# Mutating an antibody against RsfS

The target is the ribosomal silencing factor RsfS from Chloroflexota.

Target sequence: MILQPPEIARLVTEIASDKQAIDVVVLDVHASCSFADYFVVCSGDSERQLNAIWDSILDALKEQGVLPLHKEGPAGSGWLLADFGAVVVHIFAPAEREYYQLEQLWKDAVPVLRIQ

Starting antibody Fv, with heavy (H:) and light (L:) chains each numbered sequentially: VH: QVQLVQSGAEVKKPGASVKVSCKASGYTLTTPELSWVRQAPGQGIEWMGWIMPYFGQPNYAQKVQGRVTMTTDRSTSTAYMDLRSLRSDDTAVYYCARRVEGTFGSDEETEGTEVWGQGTTVTVSS VL: DVVMTQSPLSLPVTLGQPASISCRSSQSLLLKSGDTMLNWFQQRPGQSPRRLIYKLSNRDSGVPDRFSGSGSGTDFTLKISRVEAEDVGFYYCMQDFNLPYTFGGGTKVEIK

This is the structural model for those sequences.
Amino acid sequence: MILQPPEIARLVTEIASDKQAIDVVVLDVHASCSFADYFVVCSGDSERQLNAIWDSILDALKEQGVLPLHKEGPAGSGWLLADFGAVVVHIFAPAEREYYQLEQLWKDAVPVLRIQ
Amino acid sequence: QVQLVQSGAEVKKPGASVKVSCKASGYTLTTPELSWVRQAPGQGIEWMGWIMPYFGQPNYAQKVQGRVTMTTDRSTSTAYMDLRSLRSDDTAVYYCARRVEGTFGSDEETEGTEVWGQGTTVTVSS
Amino acid sequence: DVVMTQSPLSLPVTLGQPASISCRSSQSLLLKSGDTMLNWFQQRPGQSPRRLIYKLSNRDSGVPDRFSGSGSGTDFTLKISRVEAEDVGFYYCMQDFNLPYTFGGGTKVEIK
């Protein structure tokens, strides 16, 4: 069974929320992004929490046969990125989230889900 | 050892274009952002913009908006800054810099590290 | 644009003595996260700029502990506890709070 992009985004959101990620947002980027349909953006308060969110997402998607095309880090930088093709996951420290403002770089992006 | 190596000096006439390269070695040019700045002779430092290499998404200073294009080639780990419609006041040393901000308590080499290229002198004279 | 104003423009110093450079921003540089987005750069003669301090008070890798940054709101200070000959050059504050990122006009540190 193959997960579709919205199902991947929802699963990622559930896992991030279970790991107490802060301000989990799903952005629909279809209109303005050529390489992805959704960004899932969330924050954590420590390097350990960023790694915990990261590992849980990778493990859960691997169980569903979904492997990342690309991964970027490390958690010490305050920004972890996992590229699952149509869904790209961003896990930030709060300062880096505010600094990079990914939500504003794709001007037509639409928040379709938010969990505080 | 992380390094940014820039292309050599250029002399241009007003109205021409210049393309400065910045090759990363010792790491892959992906994240975080890569910045471009310039410094006119005897003057301070002016930020021109940045690009996120993985996304290819630039953000330009308003002063150069419309005349600058920043790109990356991930296969060669090289960033480019193309400045068009050159004027005499574009004469400067141009630098690329990799900016890394660390938030969490690791003092590892990648935390709180910023790497600069050696600079590329561009002279615009009639 | 956020305006960054440095003082003094020229700072003659005596080896082994403290030195202090001031920087003022036209608006607060404080993020909601609690970080202050104020940086200090050093440019020795003939060299590329080198970041000394980021996020107000964090020393960059390899920066001697005689350099310290402090401040609040819109007023910031770079201190050198004991000036050494190698500290000669230009110093710039820089904000990366709002685009475009902007630098102060610079302070020339020279041995008197």

Every structure and binding outcome here is a computer prediction, not a measurement.

## Design 1: L:K55Q

L:K55, in CDR-L2, forms a salt bridge with the target's E96 (target residues carry no prefix). Set against the starting antibody, L:K55Q is predicted to bind less well and is dropped. The model cannot place this variant reliably, but losing the charge pair is a plausible cause.

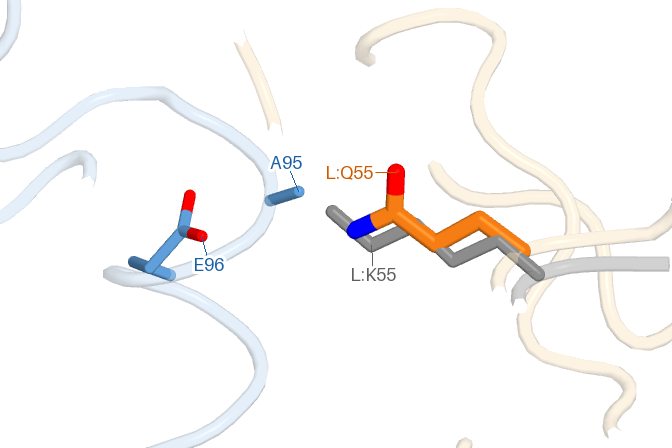
L:K55Q near A95 and E96, with the old side chain gray, the new one orange and target residues blue. In every panel, a dashed line is a polar contact in that particular model; a bond that most other predictions lack is treated as absent in the text.

## Design 2: L:D35V

L:D35, in CDR-L1, only grazes A95. With L:D35V, predicted binding goes up, making this the parent for subsequent mutations. Valine packs against A95, whose methyl group probably suits a nonpolar neighbor better than a carboxylate.

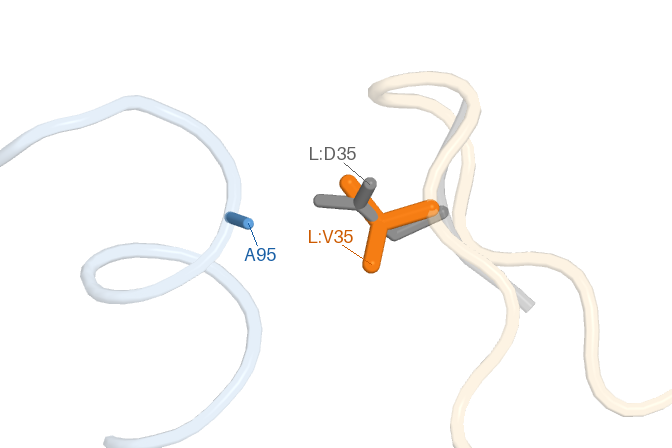
L:D35V beside A95.

## Design 3: H:T31K

H:T31, in CDR-H1, hydrogen-bonds to E72 and rests on W79. What happens with H:T31K is that modeled binding improves, so it joins the parent. Lysine packs on both residues and hydrogen-bonds to W79's backbone. Its long stem and a positive charge near E72 may both help.

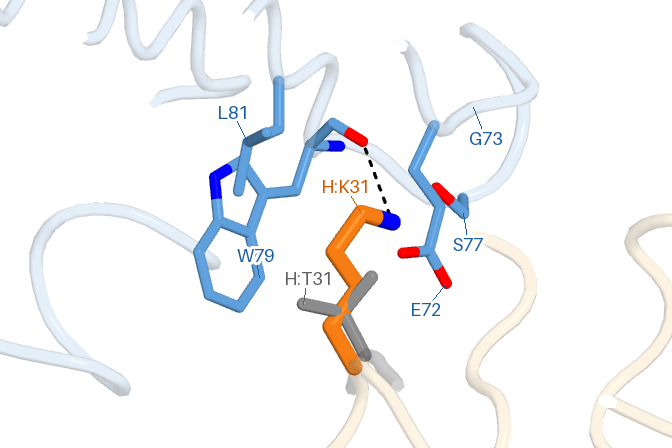
H:T31K with E72, G73, S77, W79 and L81.

## Design 4: H:E101K

H:E101, in CDR-H3, brushes G76, S77 and E96. Against the parent, H:E101K is expected to lose on binding and is discarded. Lysine packs on Y99 and hydrogen-bonds to it, so the contacts don't explain the loss.

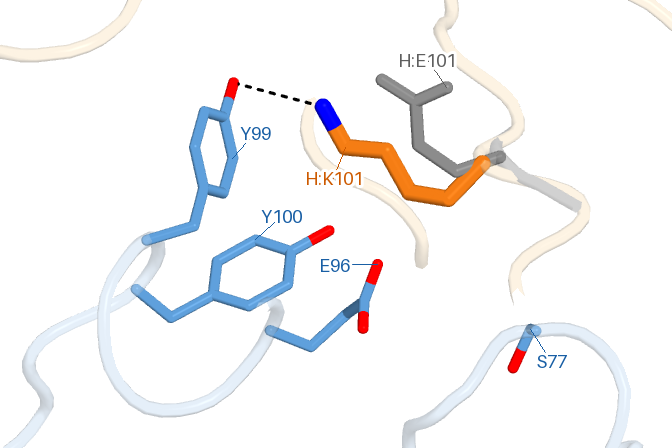
H:E101K with S77, E96, Y99 and Y100.

## Design 5: H:K31D + H:E33W

H:K31 lies against E72 and W79, while H:E33 packs on and hydrogen-bonds to Y99 and Y100. Modeling suggests that the pair costs a great deal of affinity, and neither is kept. Aspartate scarcely reaches E72, a like charge. Tryptophan contacts W79 and Y100 but gives up Y99. Either change could be responsible.

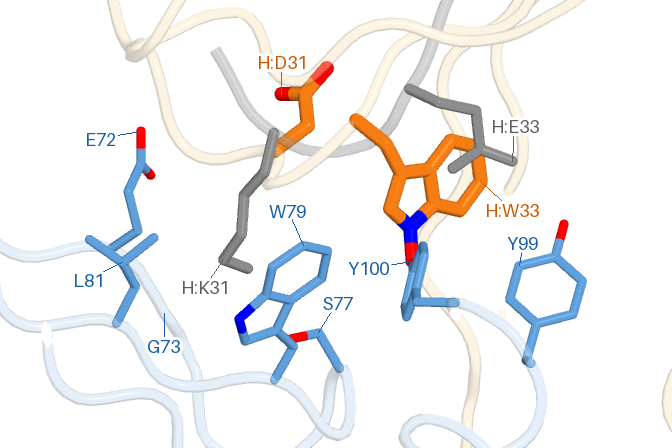
H:K31D + H:E33W with E72, W79, Y99 and Y100.

## Design 6: H:P32G + L:Y101F

H:P32 grazes Y100, and L:Y101, in CDR-L3, packs on Y99. Compared with the parent, the variant's predicted binding is superior, and both mutations carry forward. Glycine makes only glancing contact, and phenylalanine still packs on Y99. Glycine might let CDR-H1 settle differently, since H:K31 now reaches G73, but neither mutation is tested alone.

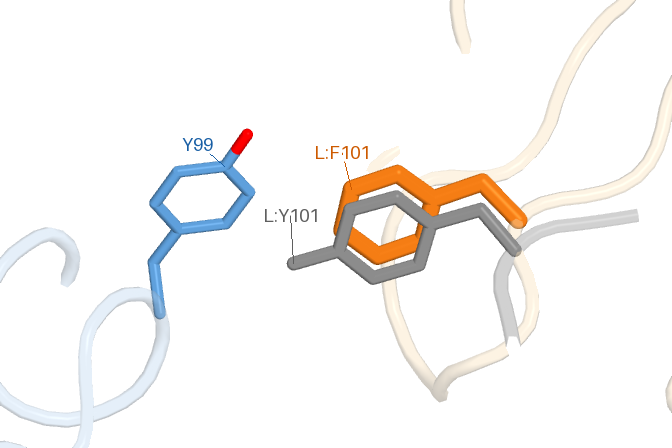
L:Y101F beside Y99.

## Design 7: H:G32H + L:L31H

H:G32 sits at the edge of W79 and Y100, and L:L31 packs on A95 and E98. Here, computed binding drops sharply, so the parent stays. L:H31 keeps its neighbors and adds a hydrogen bond to E98, while H:H32 finds no steady partner. The pose shifts and CDR-H1's contacts with E72 rearrange, perhaps because one histidine fits poorly.

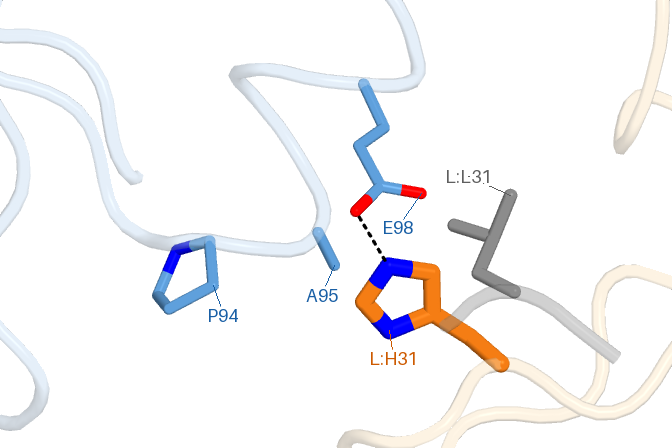
L:L31H with P94, A95 and E98.

## Design 8: H:T30L + H:R99M

H:T30 hydrogen-bonds to E72, and H:R99 lightly contacts Y99. What the model predicts for the pair is weaker binding, and both are set aside. Leucine trades the hydrogen bond for packing on H70 and E72, and methionine makes no lasting contact. H:E33 also loses its bonds to Y99 and Y100, a possible cause that can't be assigned to either mutation.

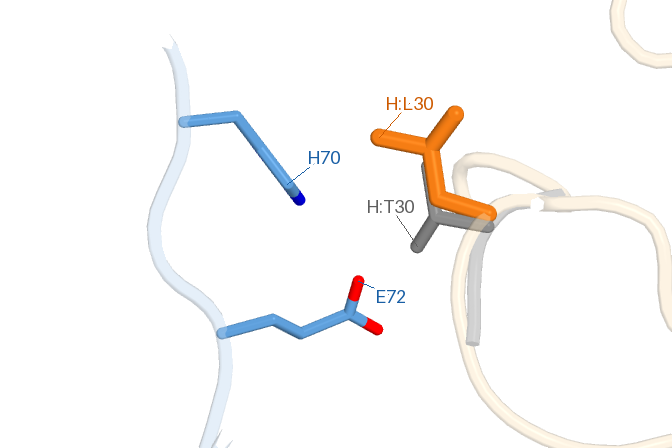
H:T30L near H70 and E72.

## Design 9: H:F104G

H:F104, in CDR-H3, lies across D45, S46, E47, L50 and A93. Against the parent, H:F104G is predicted to roughly tie and is not adopted. Glycine loses that whole patch, suggesting the ring contributes less than its footprint implies.

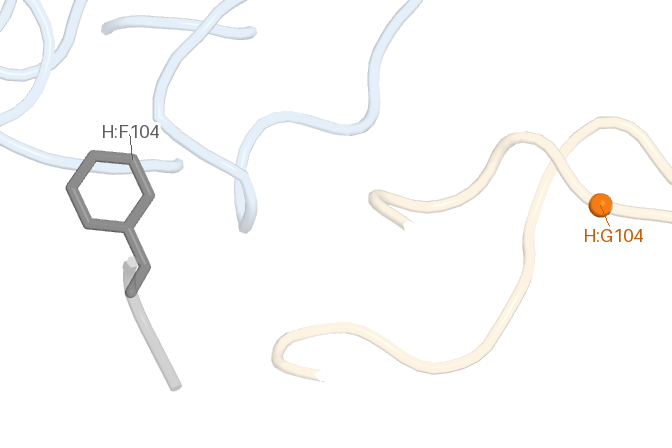
H:F104G, with the old binder overlaid on the new pose and no target residue close enough to draw.

## Design 10: H:M52L + L:S33A

H:M52, in CDR-H2, packs on Y100, L102 and L105. L:S33 touches P94 and hydrogen-bonds to E98 through both side chain and backbone. Modeling suggests that the antibody gains affinity, and this becomes the parent. Leucine retains only Y100. Alanine keeps P94 and the backbone bond and adds A95. A methyl may suit that nonpolar spot, though leucine's share of the gain is unknown.

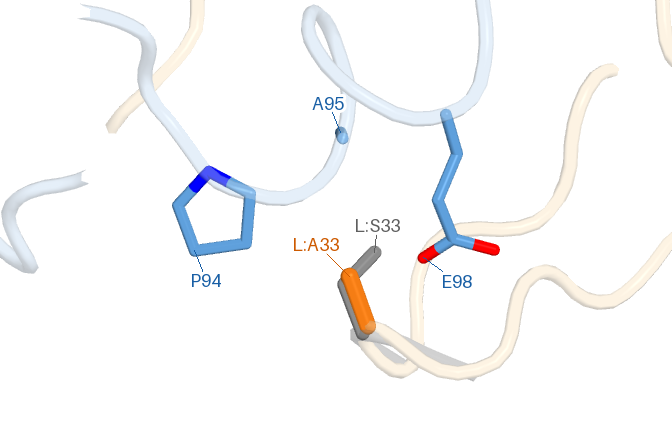
L:S33A with P94, A95 and E98.

## Design 11: H:E108P

H:E108, in CDR-H3, sits near the like-charged E47. Set beside the parent, H:E108P is about the same in predicted binding and is left out. Proline has no stable contact, so any repulsion it relieves is probably minor.

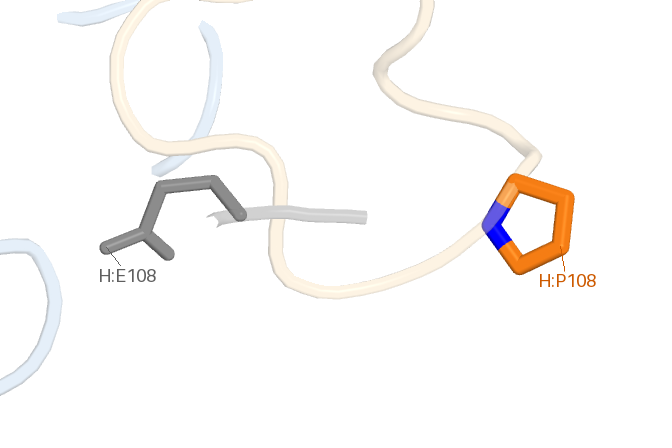
H:E108P, with the old binder overlaid on the new pose and no target residue in drawing range.

## Design 12: H:E109P

Neighboring H:E109 has no steady contact with the target. With H:E109P, expected binding stays put, as does the parent. Proline finds no partner either. H:T103 loses its G78 packing and E96 hydrogen bond, apparently at little cost.

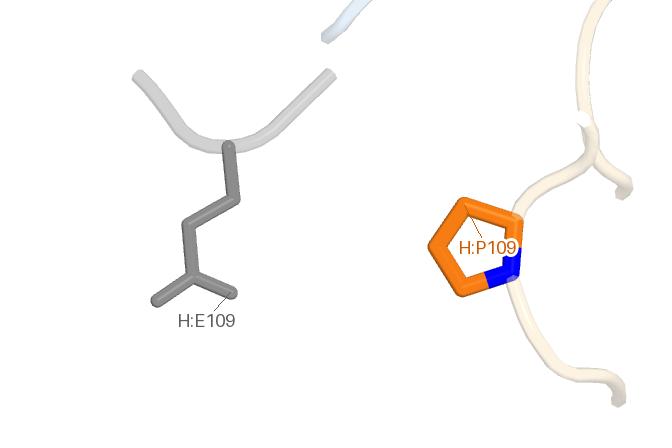
H:E109P, with the old binder overlaid on the new pose and no target residue near enough to show.

## Design 13: H:Y27N + H:E108D

H:Y27, in CDR-H1, makes no lasting target contact, and H:E108 lies near E47. What happens to modeled binding is very little, and neither mutation is retained. Neither new residue engages the target. Elsewhere, H:R74 gains a salt bridge to E72 as H:T30 loses its hydrogen bond there, changes that may offset each other.

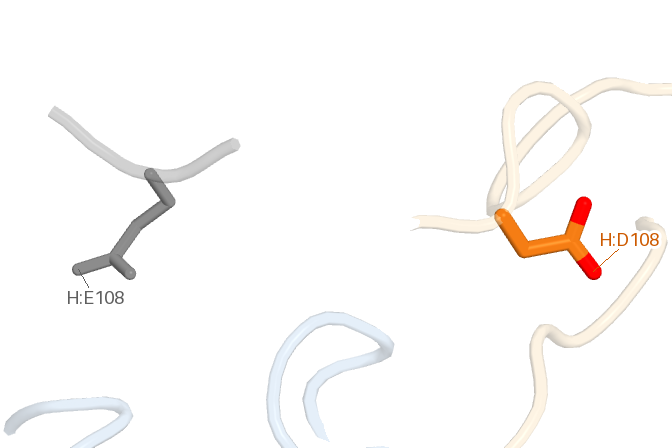
H:E108D, with the old binder overlaid on the new pose and no target residue close enough to draw.

## Design 14: H:R99K + H:F104G

H:R99 grazes Y99, and H:F104 covers the patch around E47. Against the parent, the pair is a likely tie in predicted binding and goes no further. Lysine just brushes Y99 and Y100, while glycine again leaves the patch vacant, reinforcing the idea that the ring is dispensable.

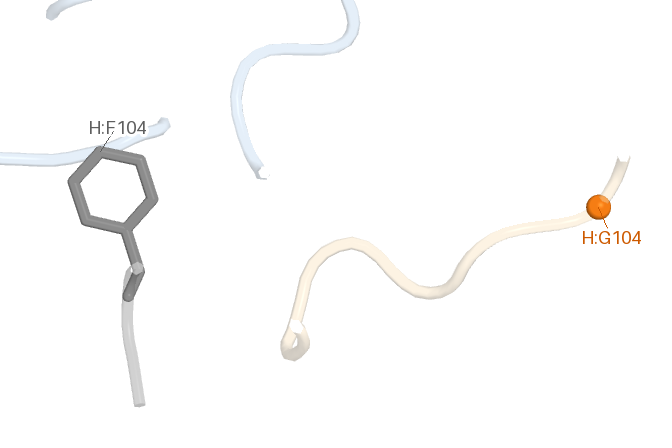
H:F104G, with the old binder overlaid on the new pose and no target residue in drawing range.

## Design 15: H:E33K

H:E33 packs on and hydrogen-bonds to Y99 and Y100. Modeling suggests that H:E33K loses affinity, so glutamate stays. Lysine holds Y99 but lets go of Y100, and H:T103 loses contacts too. Like tryptophan earlier, it engages only one tyrosine, hinting that bridging both matters.

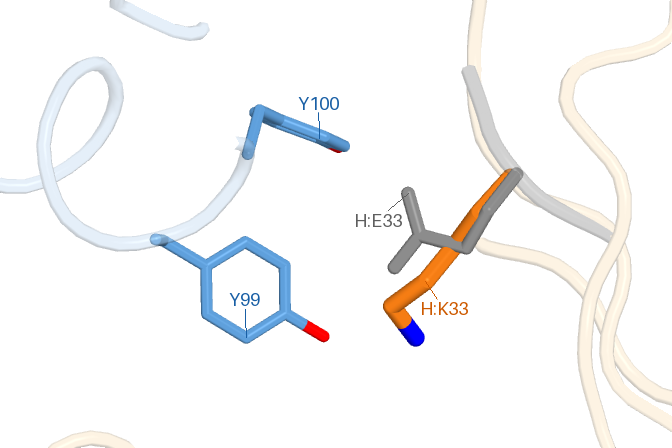
H:E33K with Y99 and Y100.

## Design 16: H:K31R + H:T103V

H:K31 packs on E72, G73, W79 and L81, with a backbone hydrogen bond to E72. H:T103 bonds to G76's backbone and to E96, and packs on G78 and E96. Compared with the parent, the variant's predicted binding is inferior, and it is dropped. Arginine adds hydrogen bonds to G73, S77 and W79 but loses L81 and the E72 bond. Valine keeps the G76 bond but lacks a hydroxyl for E96. Either loss could matter.

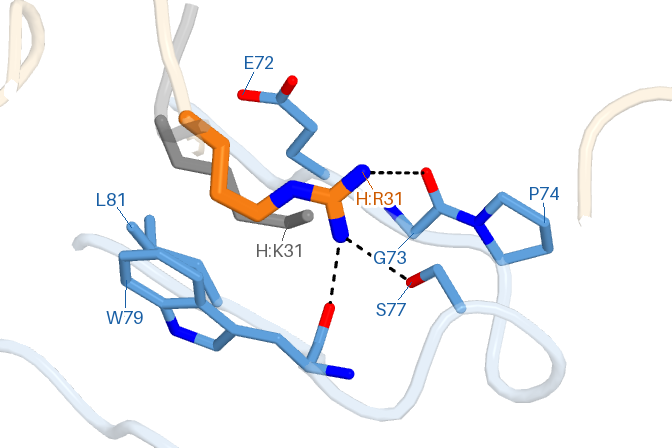
H:K31R with E72, G73, S77, W79 and L81.

## The final antibody

Design 10 is the best overall, combining H:T31K + H:P32G + H:M52L + L:S33A + L:D35V + L:Y101F. It is predicted to bind far better than the start, with a confidently modeled interface.

Final sequence: VH: QVQLVQSGAEVKKPGASVKVSCKASGYTLTKGELSWVRQAPGQGIEWMGWILPYFGQPNYAQKVQGRVTMTTDRSTSTAYMDLRSLRSDDTAVYYCARRVEGTFGSDEETEGTEVWGQGTTVTVSS VL: DVVMTQSPLSLPVTLGQPASISCRSSQSLLLKAGVTMLNWFQQRPGQSPRRLIYKLSNRDSGVPDRFSGSGSGTDFTLKISRVEAEDVGFYYCMQDFNLPFTFGGGTKVEIK

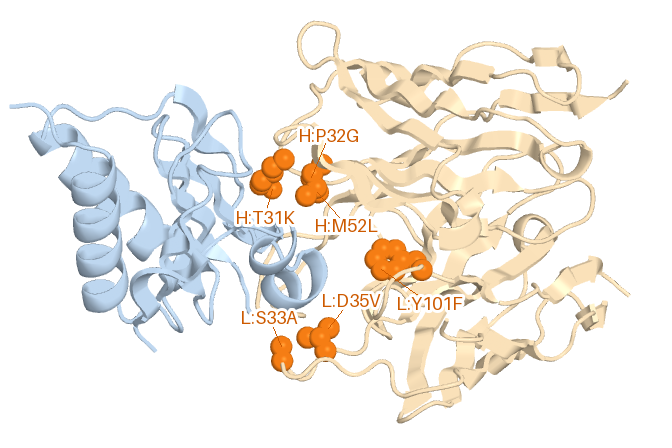
The final complex, with the target pale blue, the binder pale orange and mutated side chains as orange spheres.

## What RsfS wants from a binder

Along the target's helix from P94 to Y100, the predictions favor glutamate at H:33 bridging Y99 and Y100, lysine at L:55 pairing with E96, and valine at L:35 against A95. Beside E72 and W79, they favor lysine at H:31.

Glycine at H:32, leucine at H:52, alanine at L:33 and phenylalanine at L:101 are supported only as members of pairs. The aromatics H:Y54 and H:F55 cover the surface around F35, L81 and H90, but their importance is untested.

The predictions argue against lysine at H:33 or H:101, against glutamine at L:55 and, most strongly, against the combinations H:K31D + H:E33W and H:G32H + L:L31H. Changes tried at H:104, H:108 and H:109 make little predicted difference, even when they remove a broad patch of contact.